The binder covers a mostly helical surface of a recombinase family protein from Runella, where leucines and other hydrophobic side chains lie among polar and charged ones. It is a 72-residue minibinder that meets this surface with two helices.

Target sequence: MRIVGFTREISEPFEKSAIQAITDEIVIGGSGDLEKTVESLQAGDSLVIYKLFRLGNHLSIINRNVRLVIDKGIILKSLTEGIDSSTPDGKRQIELITHLALQTTEESVRSLTQGRKAAVEKGVKLGPQKGTLYKFQDIAEQVYQMYLTKQHTMEEIRTHFGIGSRGTVYKIIKLFENPPGDGG

Starting binder: MSKKKKKKKKKKKKVKKLFIKLAKEYAKANLKEAKDGTDPESVKNQAKLYMELLFNEFNWQMKKIDEEDDDD

Predicted complex (target, then binder):
Amino acid sequence: MRIVGFTREISEPFEKSAIQAITDEIVIGGSGDLEKTVESLQAGDSLVIYKLFRLGNHLSIINRNVRLVIDKGIILKSLTEGIDSSTPDGKRQIELITHLALQTTEESVRSLTQGRKAAVEKGVKLGPQKGTLYKFQDIAEQVYQMYLTKQHTMEEIRTHFGIGSRGTVYKIIKLFENPPGDGG
Amino acid sequence: MSKKKKKKKKKKKKVKKLFIKLAKEYAKANLKEAKDGTDPESVKNQAKLYMELLFNEFNWQMKKIDEEDDDD
Repeated sequence: MRIVGFTREISEPFEKSAIQAITDEIVIGGSGDLEKTVESLQAGDSLVIYKLFRLGNHLSIINRNVRLVIDKGIILKSLTEGIDSSTPDGKRQIELITHLALQTTEESVRSLTQGRKAAVEKGVKLGPQKGTLYKFQDIAEQVYQMYLTKQHTMEEIRTHFGIGSRGTVYKIIKLFENPPGDGG
Repeated sequence: MSKKKKKKKKKKKKVKKLFIKLAKEYAKANLKEAKDGTDPESVKNQAKLYMELLFNEFNWQMKKIDEEDDDD
């Protein structure tokens, strides 16, 4: 039973050592090296990566490579997300990746626009795309972590991160967390 | 506004609408899983994954739309 790590030429601090804690067999390379690695693995073997974005730079490619691994019976482990495809949670996470990839294709975007007039009225105002948008992604995870401390109000969180409305903060938190209690 | 700018603005609007819809749909699904007794840590980890994937894909698609002018 093989356990093979995969990483890119450019990696984050401690990425290689995190994988080395699990396996000494590490492939460093690009998409061609990933493909060859998966071809060399068999059902029951494991592929260990640091994060999902080592499989691709956007969701369609990530999903394609996830499917390649999973459909061959290879166990996928992605360290920062805590994904282990051999577990029920990991299987749900893999299905989520595929669902999002299908829902975000250009064809799906085109189709949804034709059928979604009424949904437009509550559109989220996303600012200038470059700095603001990828700041928003980074901030969203930090908003949730700050919320988890239970030491700050929604207004304090909004102000700290420079978010335009508490509604956006609420949406971020709701996406990360269940309602309190058991629904009662 | 040029014909290219109007087309780009239209595409960005479509992408924004999709991602708002996905965020709303996920919020509903997450609430259902919590009510169904799914482990709270599992639900939290799923939410973190969804948010990371959603926002990264949004940023990527916006960047791709901006880059379309460079090829014309």

All structures and changes in binding described here are computed, not measured. Each variant adds two binder mutations to the current lead, the best design so far, and they carry forward only if that variant takes over.

## Variant 1: positions 57 and 66

Q: If the starting design acquires glutamate 57 to alanine and aspartate 66 to serine, which way does binding move?

A: Sharply downward, the prediction says, so the starting design stays. Binder Glu57 hydrogen-bonds to the backbone of target Leu59 and rests against that residue and Thr104, while binder Asp66 has no steady partner. Alanine's side chain cannot make that bond, which may be why the variant cannot be placed reliably on the target.

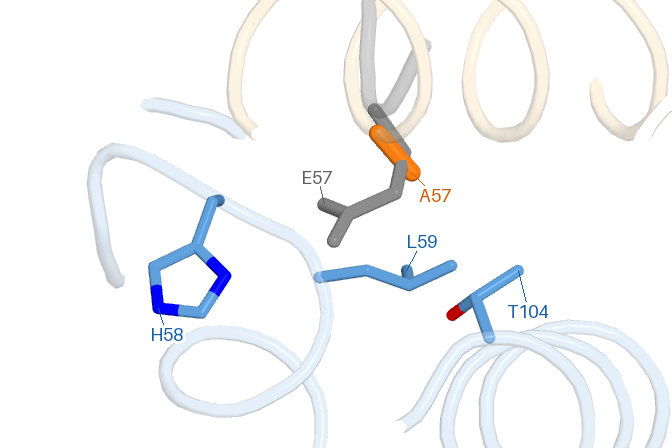
Glutamate 57 (gray) to alanine (orange), overlaid on the earlier pose, with target His58, Leu59 and Thr104 in blue. Only one of the repeated predictions is pictured each time, with dashes for its possible hydrogen bonds; only those that persist from model to model count as bonds in the text.

## Variant 2: positions 26 and 46

Q: How does predicted affinity change with tyrosine 26 to histidine and glutamine 46 to leucine?

A: Predicted affinity rises, and this becomes the current lead. On the binder's second helix, Gln46 touches target Arg92, whereas Leu46 also reaches target Gln93 and Leu96 in a shifted pose. Added hydrophobic packing is a plausible reason. Position 26 has no steady contact before or after, though its contribution cannot be excluded.

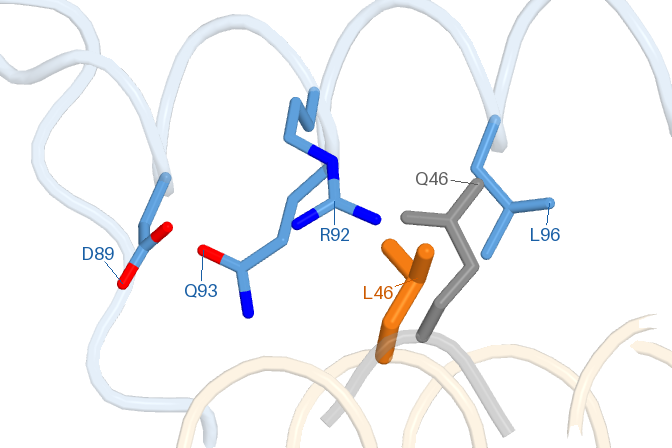
Glutamine 46 to leucine, with target Asp89, Arg92, Gln93 and Leu96.

## Variant 3: positions 38 and 50

Q: Are threonine 38 to glutamate and tyrosine 50 to serine likely to hurt the interaction?

A: No, they are predicted to help greatly, and both join the current lead. In the binder's loop, Thr38 only grazes target Arg92, but negatively charged Glu38 forms a salt bridge with it. Binder Ser50 keeps tyrosine's contact with target Leu96 and gives up Leu100. The binder shifts, and its His26 now meets target Leu100 and hydrogen-bonds to Gln103, perhaps because the smaller serine leaves room.

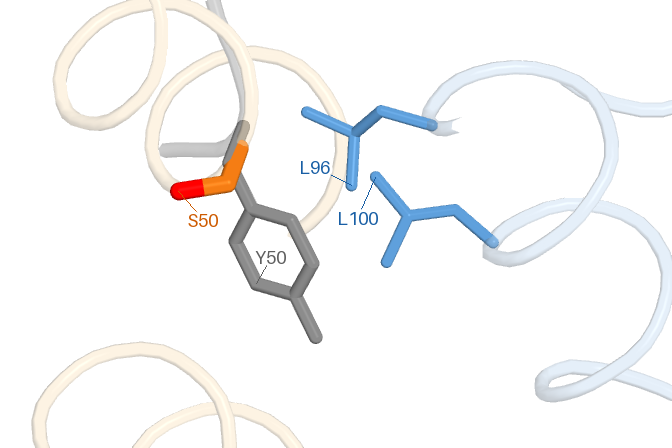
Tyrosine 50 to serine, overlaid on the new pose, with target Leu96 and Leu100.

## Variant 4: positions 29 and 57

Q: What is the binding outcome of alanine 29 to glycine and glutamate 57 to aspartate?

A: Predicted binding is severely impaired, and neither is kept. Binder Asp57 retains the charge but is one carbon shorter, and it hydrogen-bonds to target His58 instead of the Leu59 backbone, suggesting that reach matters. Binder Phe19 and Gln61 both lose target Thr104. Position 29 has no steady contact either way.

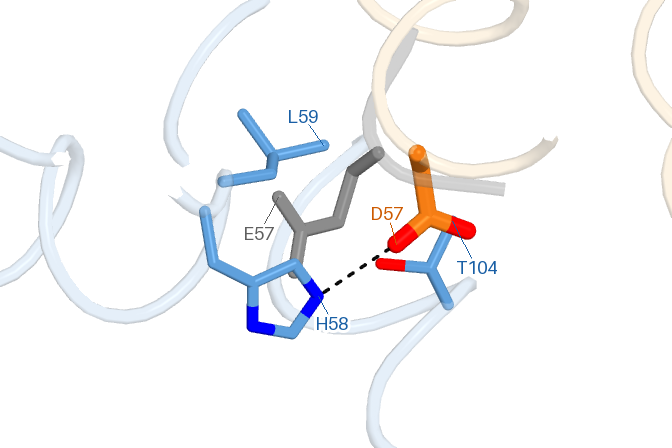
Glutamate 57 to aspartate, with target His58, Leu59 and Thr104.

## Variant 5: positions 14 and 57

Q: Are lysine 14 to glutamate and glutamate 57 to aspartate predicted to strengthen or weaken binding?

A: They are predicted to weaken it greatly, so the current lead stands. Position 14 has no stable partner before or after. Binder Asp57 again trades the target's Leu59 backbone for His58, and binder Phe19 and Gln61 again release target Thor104. The same losses beside a different companion mutation point toward the aspartate.

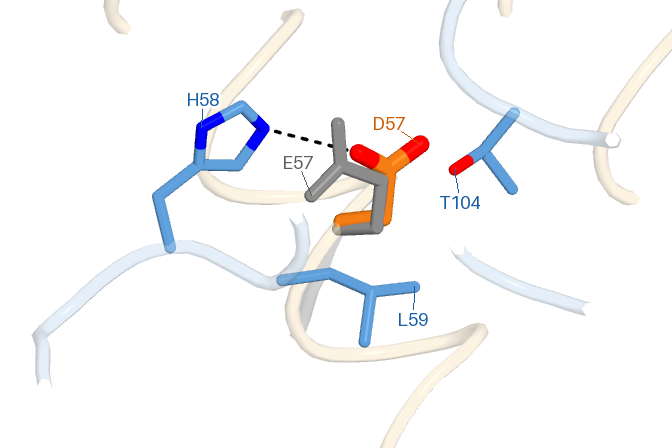
Glutamate 57 to aspartate, overlaid on the new pose, with target His58, Leu59 and Thr104.

## Variant 6: positions 18 and 29

Q: What is expected from leucine 18 to phenylalanine and alanine 29 to glycine?

A: Binding is expected to stay about the same, and neither is adopted. On the binder's first helix, Leu18 brushes target Gln103, Thr104 and Ser108, while the larger Phe18 settles against target Leu112. Binder Gln61 exchanges its hydrogen bond to target Thr104 for contact with Val109, so gains and losses may cancel.

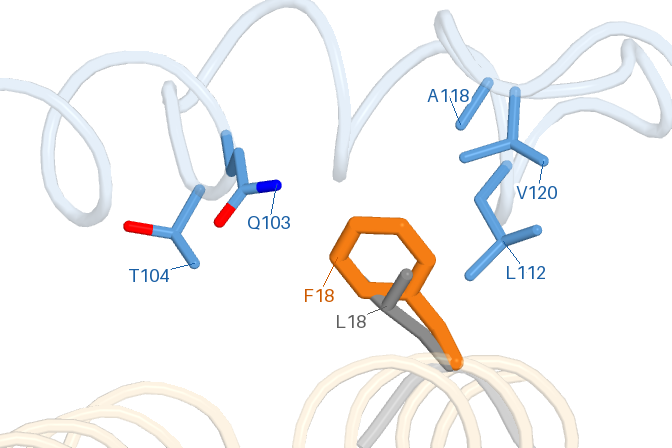
Leucine 18 to phenylalanine, overlaid on the new pose, with target Gln103, Thr104 and Leu112.

## Variant 7: positions 18 and 30

Q: If the current lead acquires leucine 18 to phenylalanine and asparagine 30 to tyrosine, where does binding go?

A: Probably nowhere: the prediction is flat and the current lead stays. Binder Phe18 reaches target Leu112 and Ala118, and binder Tyr30 finds target Pro128 and Leu133, where asparagine has no steady partner. Binder Gln61 loses its hydrogen bond. Extra contacts beyond the central patch seem to bring no net benefit.

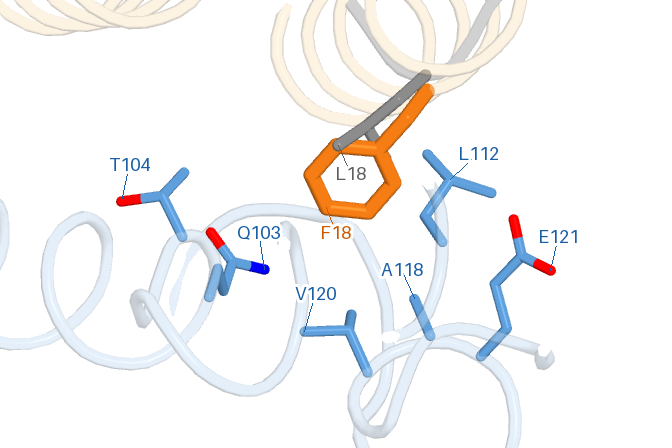
Leucine 18 to phenylalanine, overlaid on the new pose, with target Thr104, Leu112 and Ala118.

## Variant 8: positions 20 and 26

Q: What happens to predicted affinity with isoleucine 20 to tyrosine and histidine 26 to methionine?

A: Predicted affinity falls, and both are dropped. Binder Met26 preserves the contact with target Leu100 but lacks histidine's ring nitrogens, and the hydrogen bond to target Gln103 disappears. That loss may outweigh the new contact between binder Tyr20 and target Phe161.

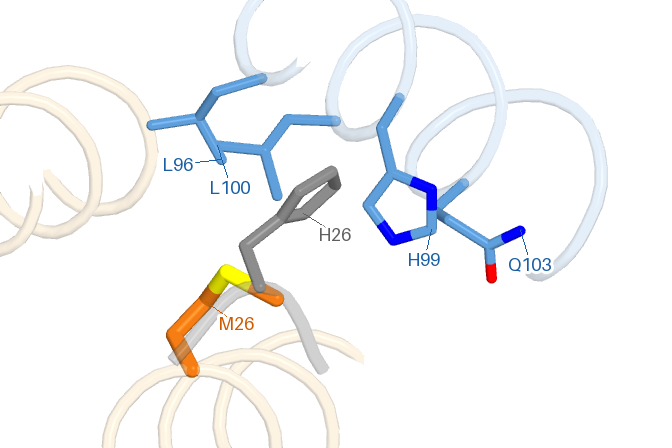
Histidine 26 to methionine, with target Leu96, His99, Leu100 and Gln103.

## Variant 9: positions 52 and 60

Q: Are glutamate 52 to leucine and tryptophan 60 to lysine likely to hurt the interaction?

A: Yes, they are predicted to hurt it badly, and neither carries forward. In the current lead, Glu52 lies against target Phe53, close to the like-charged Glu81, and binder Trp60 leans on target His58. Losing the broad tryptophan ring could cost more than relieving the repulsion gains, but there is no dependable model of this complex to check.

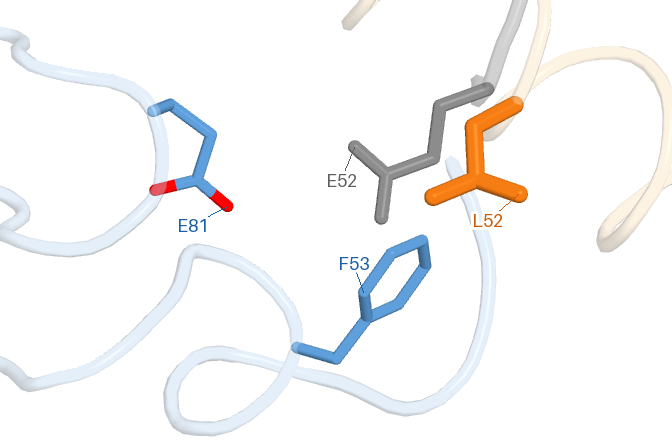
Glutamate 52 to leucine, overlaid on the earlier pose, with target Phe53 and Glu81.

## Variant 10: positions 22 and 57

Q: How does binding fare with leucine 22 to arginine and glutamate 57 to lysine?

A: Computed binding is heavily impaired, so the current lead holds. Binder Leu22 normally touches target Gln103, and binder Glu57 bonds to the target's Leu59 backbone. The variant finds no convincing placement, possibly because lysine reverses the charge and cannot accept a backbone hydrogen bond.

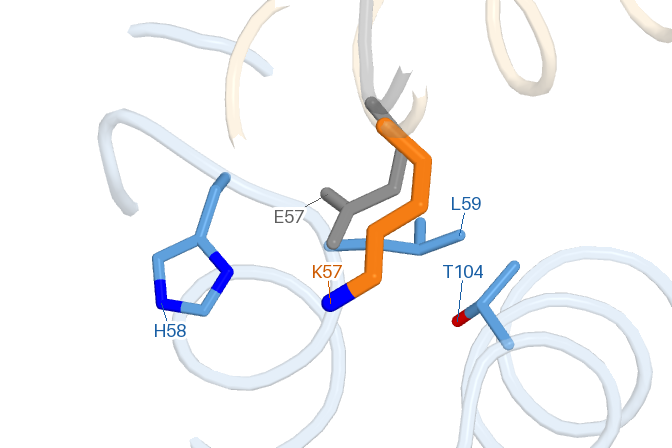
Glutamate 57 to lysine, overlaid on the earlier pose, with target His58, Leu59 and Thr104.

## Variant 11: positions 18 and 60

Q: Do leucine 18 to phenylalanine and tryptophan 60 to tyrosine strengthen or weaken predicted binding?

A: Neither; predicted binding is about the same, and the current lead remains. Binder Phe18 again reaches target Leu112, while binder Gln61 loses its hydrogen bond. Binder Tyr60 sits against target His58 as tryptophan does, suggesting that another aromatic ring can serve here.

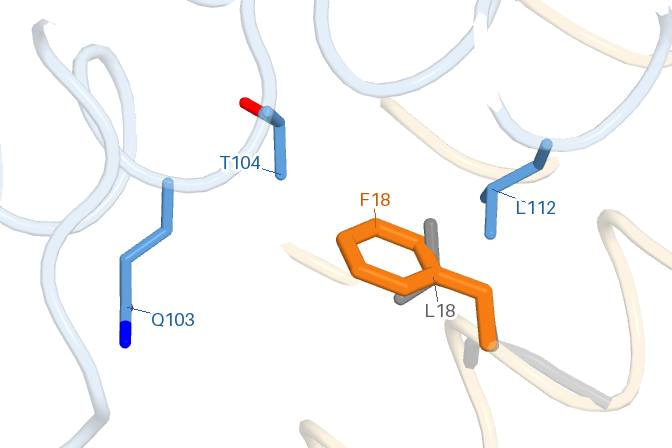
Leucine 18 to phenylalanine, overlaid on the new pose, with target Gln103, Thr104 and Leu112.

## Variant 12: positions 19 and 57

Q: What is the expected outcome of phenylalanine 19 to leucine and glutamate 57 to threonine?

A: Greatly diminished binding is expected, and the pair is discarded. Both original binder residues touch target Thr104. Threonine is probably too short to reach the target's Leu59 backbone as glutamate does, although the variant's position is too uncertain to show its contacts.

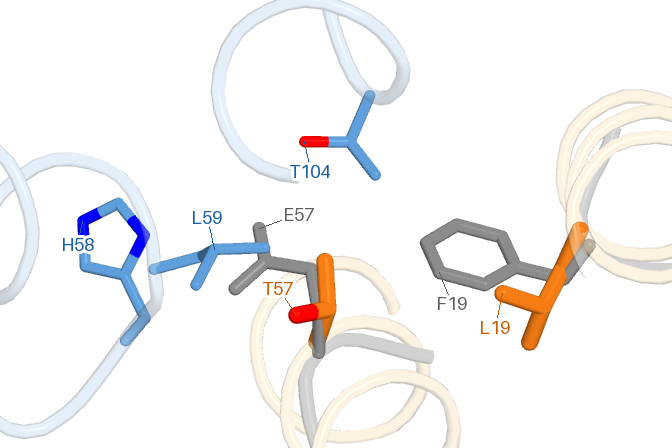
Glutamate 57 to threonine and phenylalanine 19 to leucine, overlaid on the earlier pose, with target His58, Leu59 and Thr104.

## Variant 13: positions 56 and 57

Q: With asparagine 56 to glutamine and glutamate 57 to lysine, which way would binding move?

A: Far downward in the prediction, leaving the current lead in place. Binder Asn56 contacts target Phe53, and glutamine is a chemically mild replacement. No reliable arrangement emerges, but the charge reversal at binder position 57 is the likelier cause.

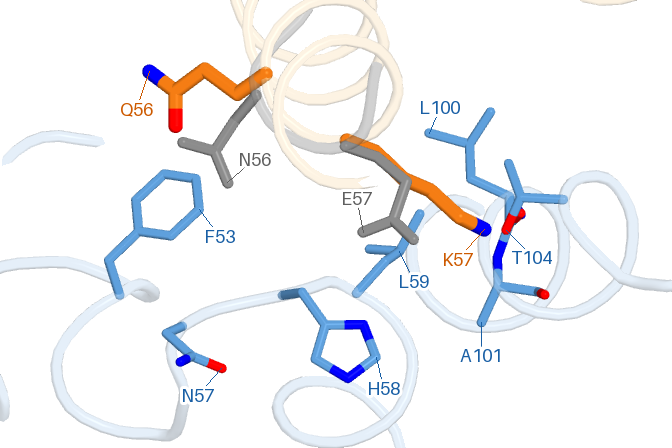
Glutamate 57 to lysine and asparagine 56 to glutamine, overlaid on the earlier pose, with target Phe53, His58, Leu59 and Thr104.

## Variant 14: positions 17 and 57

Q: How does predicted affinity respond to lysine 17 to leucine and glutamate 57 to tyrosine?

A: Predicted affinity falls steeply, and neither is retained. Binder Lys17 has no steady contact to lose, so suspicion again rests on position 57. A bulky, neutral ring seems a poor substitute for a carboxylate at the target's Leu59 backbone, though the new contacts cannot be modelled with confidence.

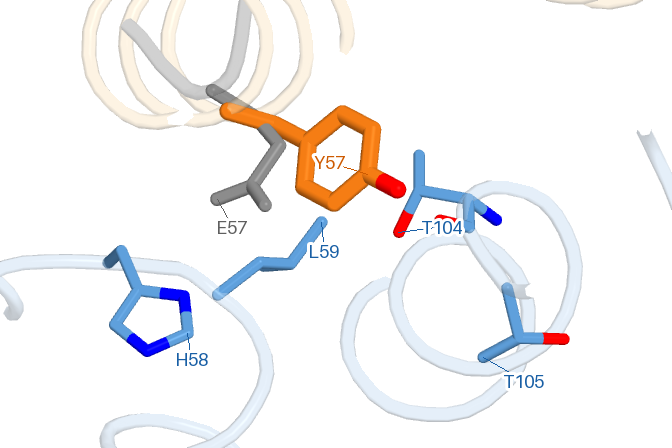
Glutamate 57 to tyrosine, overlaid on the earlier pose, with target His58, Leu59, Thr104 and Thr105.

## Variant 15: positions 18 and 50

Q: Are leucine 18 to serine and serine 50 to leucine likely to hurt the interaction?

A: Yes, predicted binding is weaker, so the current lead stays. Binder Ser18 swaps leucine's glancing contacts for target Glu107, and binder Leu50 touches target Leu100 as well as Leu96. These contacts do not explain the decline.

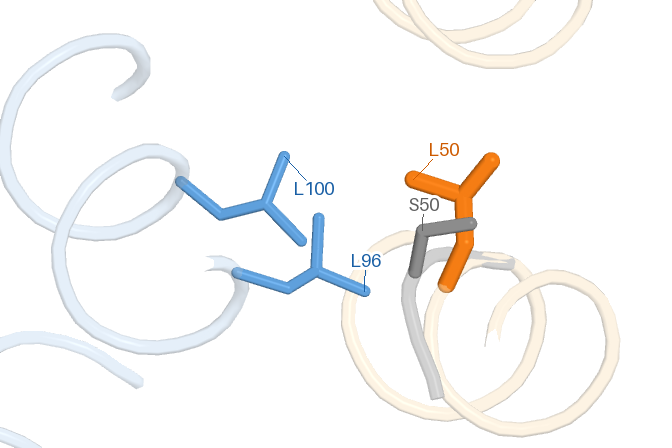
Serine 50 to leucine, overlaid on the new pose, with target Leu96 and Leu100.

## Variant 16: positions 50 and 52

Q: What is the binding outcome of serine 50 to tyrosine and glutamate 52 to lysine?

A: Modelled binding is strongly impaired, and both are set aside. Binder Lys52 keeps target Phe53 and turns the repulsion with Glu81 into a salt bridge. However, binder Tyr50 reclaims target Leu100, and binder His26 loses both that residue and its bond to target Gln103. This fits the idea that bulk at position 50 displaces the histidine.

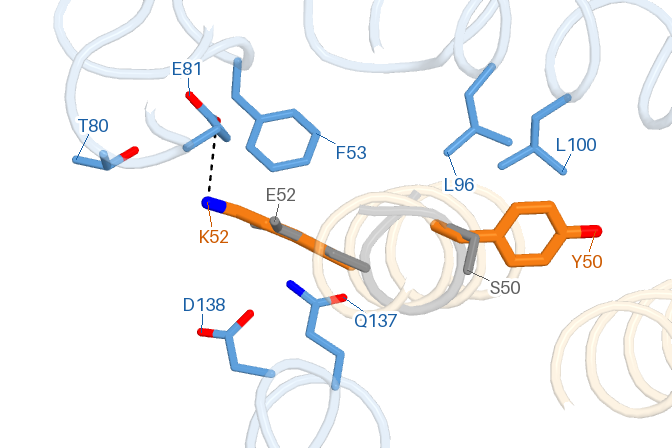
Glutamate 52 to lysine and serine 50 to tyrosine, overlaid on the new pose, with target Phe53, Glu81, Leu96 and Leu100.

## Variant 17: positions 26 and 60

Q: Are histidine 26 to isoleucine and tryptophan 60 to tyrosine predicted to strengthen or weaken binding?

A: They are predicted to weaken it, and neither is kept. Binder Ile26, like methionine, touches target Leu100 without bonding to Gln103. Binder Tyr60 retains target His58 and appears tolerated in variant 11, making the lost histidine the more plausible cause.

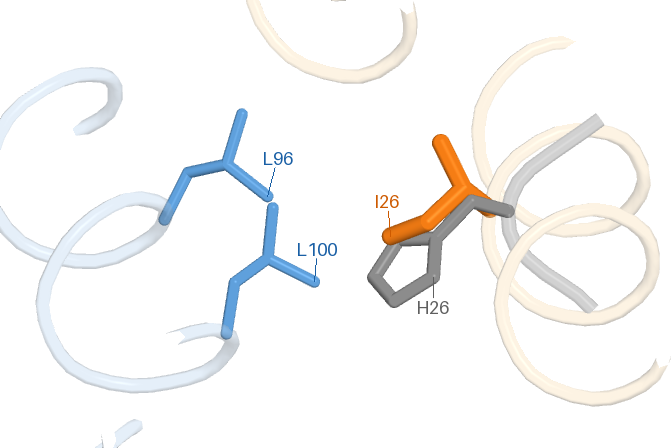
Histidine 26 to isoleucine, overlaid on the new pose, with target Leu96 and Leu100.

## Variant 18: positions 42 and 52

Q: What is expected from serine 42 to proline and glutamate 52 to tyrosine?

A: Diminished binding is expected, so the current lead is unchanged. Binder Pro42 still touches target Asp89 but loses serine's hydrogen bond, and proline may also strain the helix. Binder Tyr52 stays against target Phe53 and removes the repulsion with Glu81, yet the pair brings no gain.

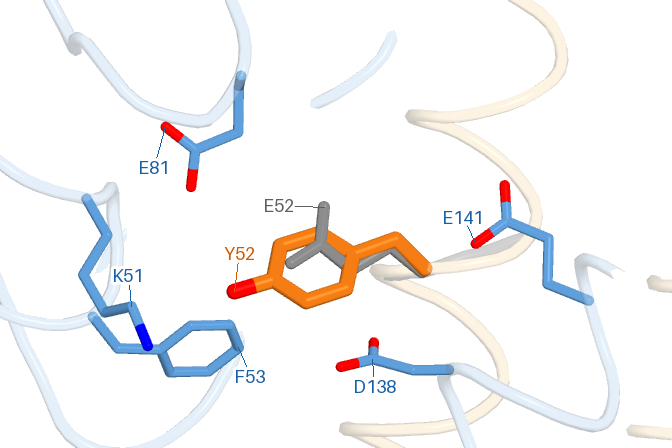
Glutamate 52 to tyrosine, overlaid on the new pose, with target Lys51, Phe53 and Glu81.

## What this target wants

The best design is variant 3, with a confidently modelled interface and far better predicted binding than the start. It carries tyrosine 26 to histidine, threonine 38 to glutamate, glutamine 46 to leucine and tyrosine 50 to serine.

Final binder: MSKKKKKKKKKKKKVKKLFIKLAKEHAKANLKEAKDGEDPESVKNLAKLSMELLFNEFNWQMKKIDEEDDDD

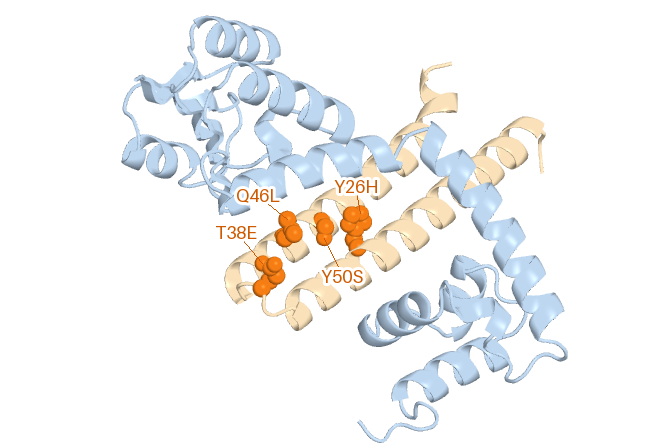
The final complex, with the target pale blue, the binder pale orange and side chains that differ from the start as orange spheres.

The predictions favor a hydrophobic center, with binder Leu46, Leu49, Leu53 and Leu54 covering target Leu59, Leu96, Ile97 and Leu100. Around it they favor specific polar partners, above all binder Glu57 at the target's Leu59 backbone. They also favor binder His26 for target Gln103, binder Glu38 for target Arg92 and binder Ser42 for target Asp89, along with a small residue at position 50 and an aromatic one at 60 against target His58.

Because mutations come in pairs, each preference is an inference. Still, the predictions argue against replacing binder Glu57, even with aspartate, against bulk at 50 and against purely hydrophobic residues at 26. Every variant that changes binder Glu52 also fares worse, despite its like-charged neighbor, and a larger residue at 18 brings no predicted gain.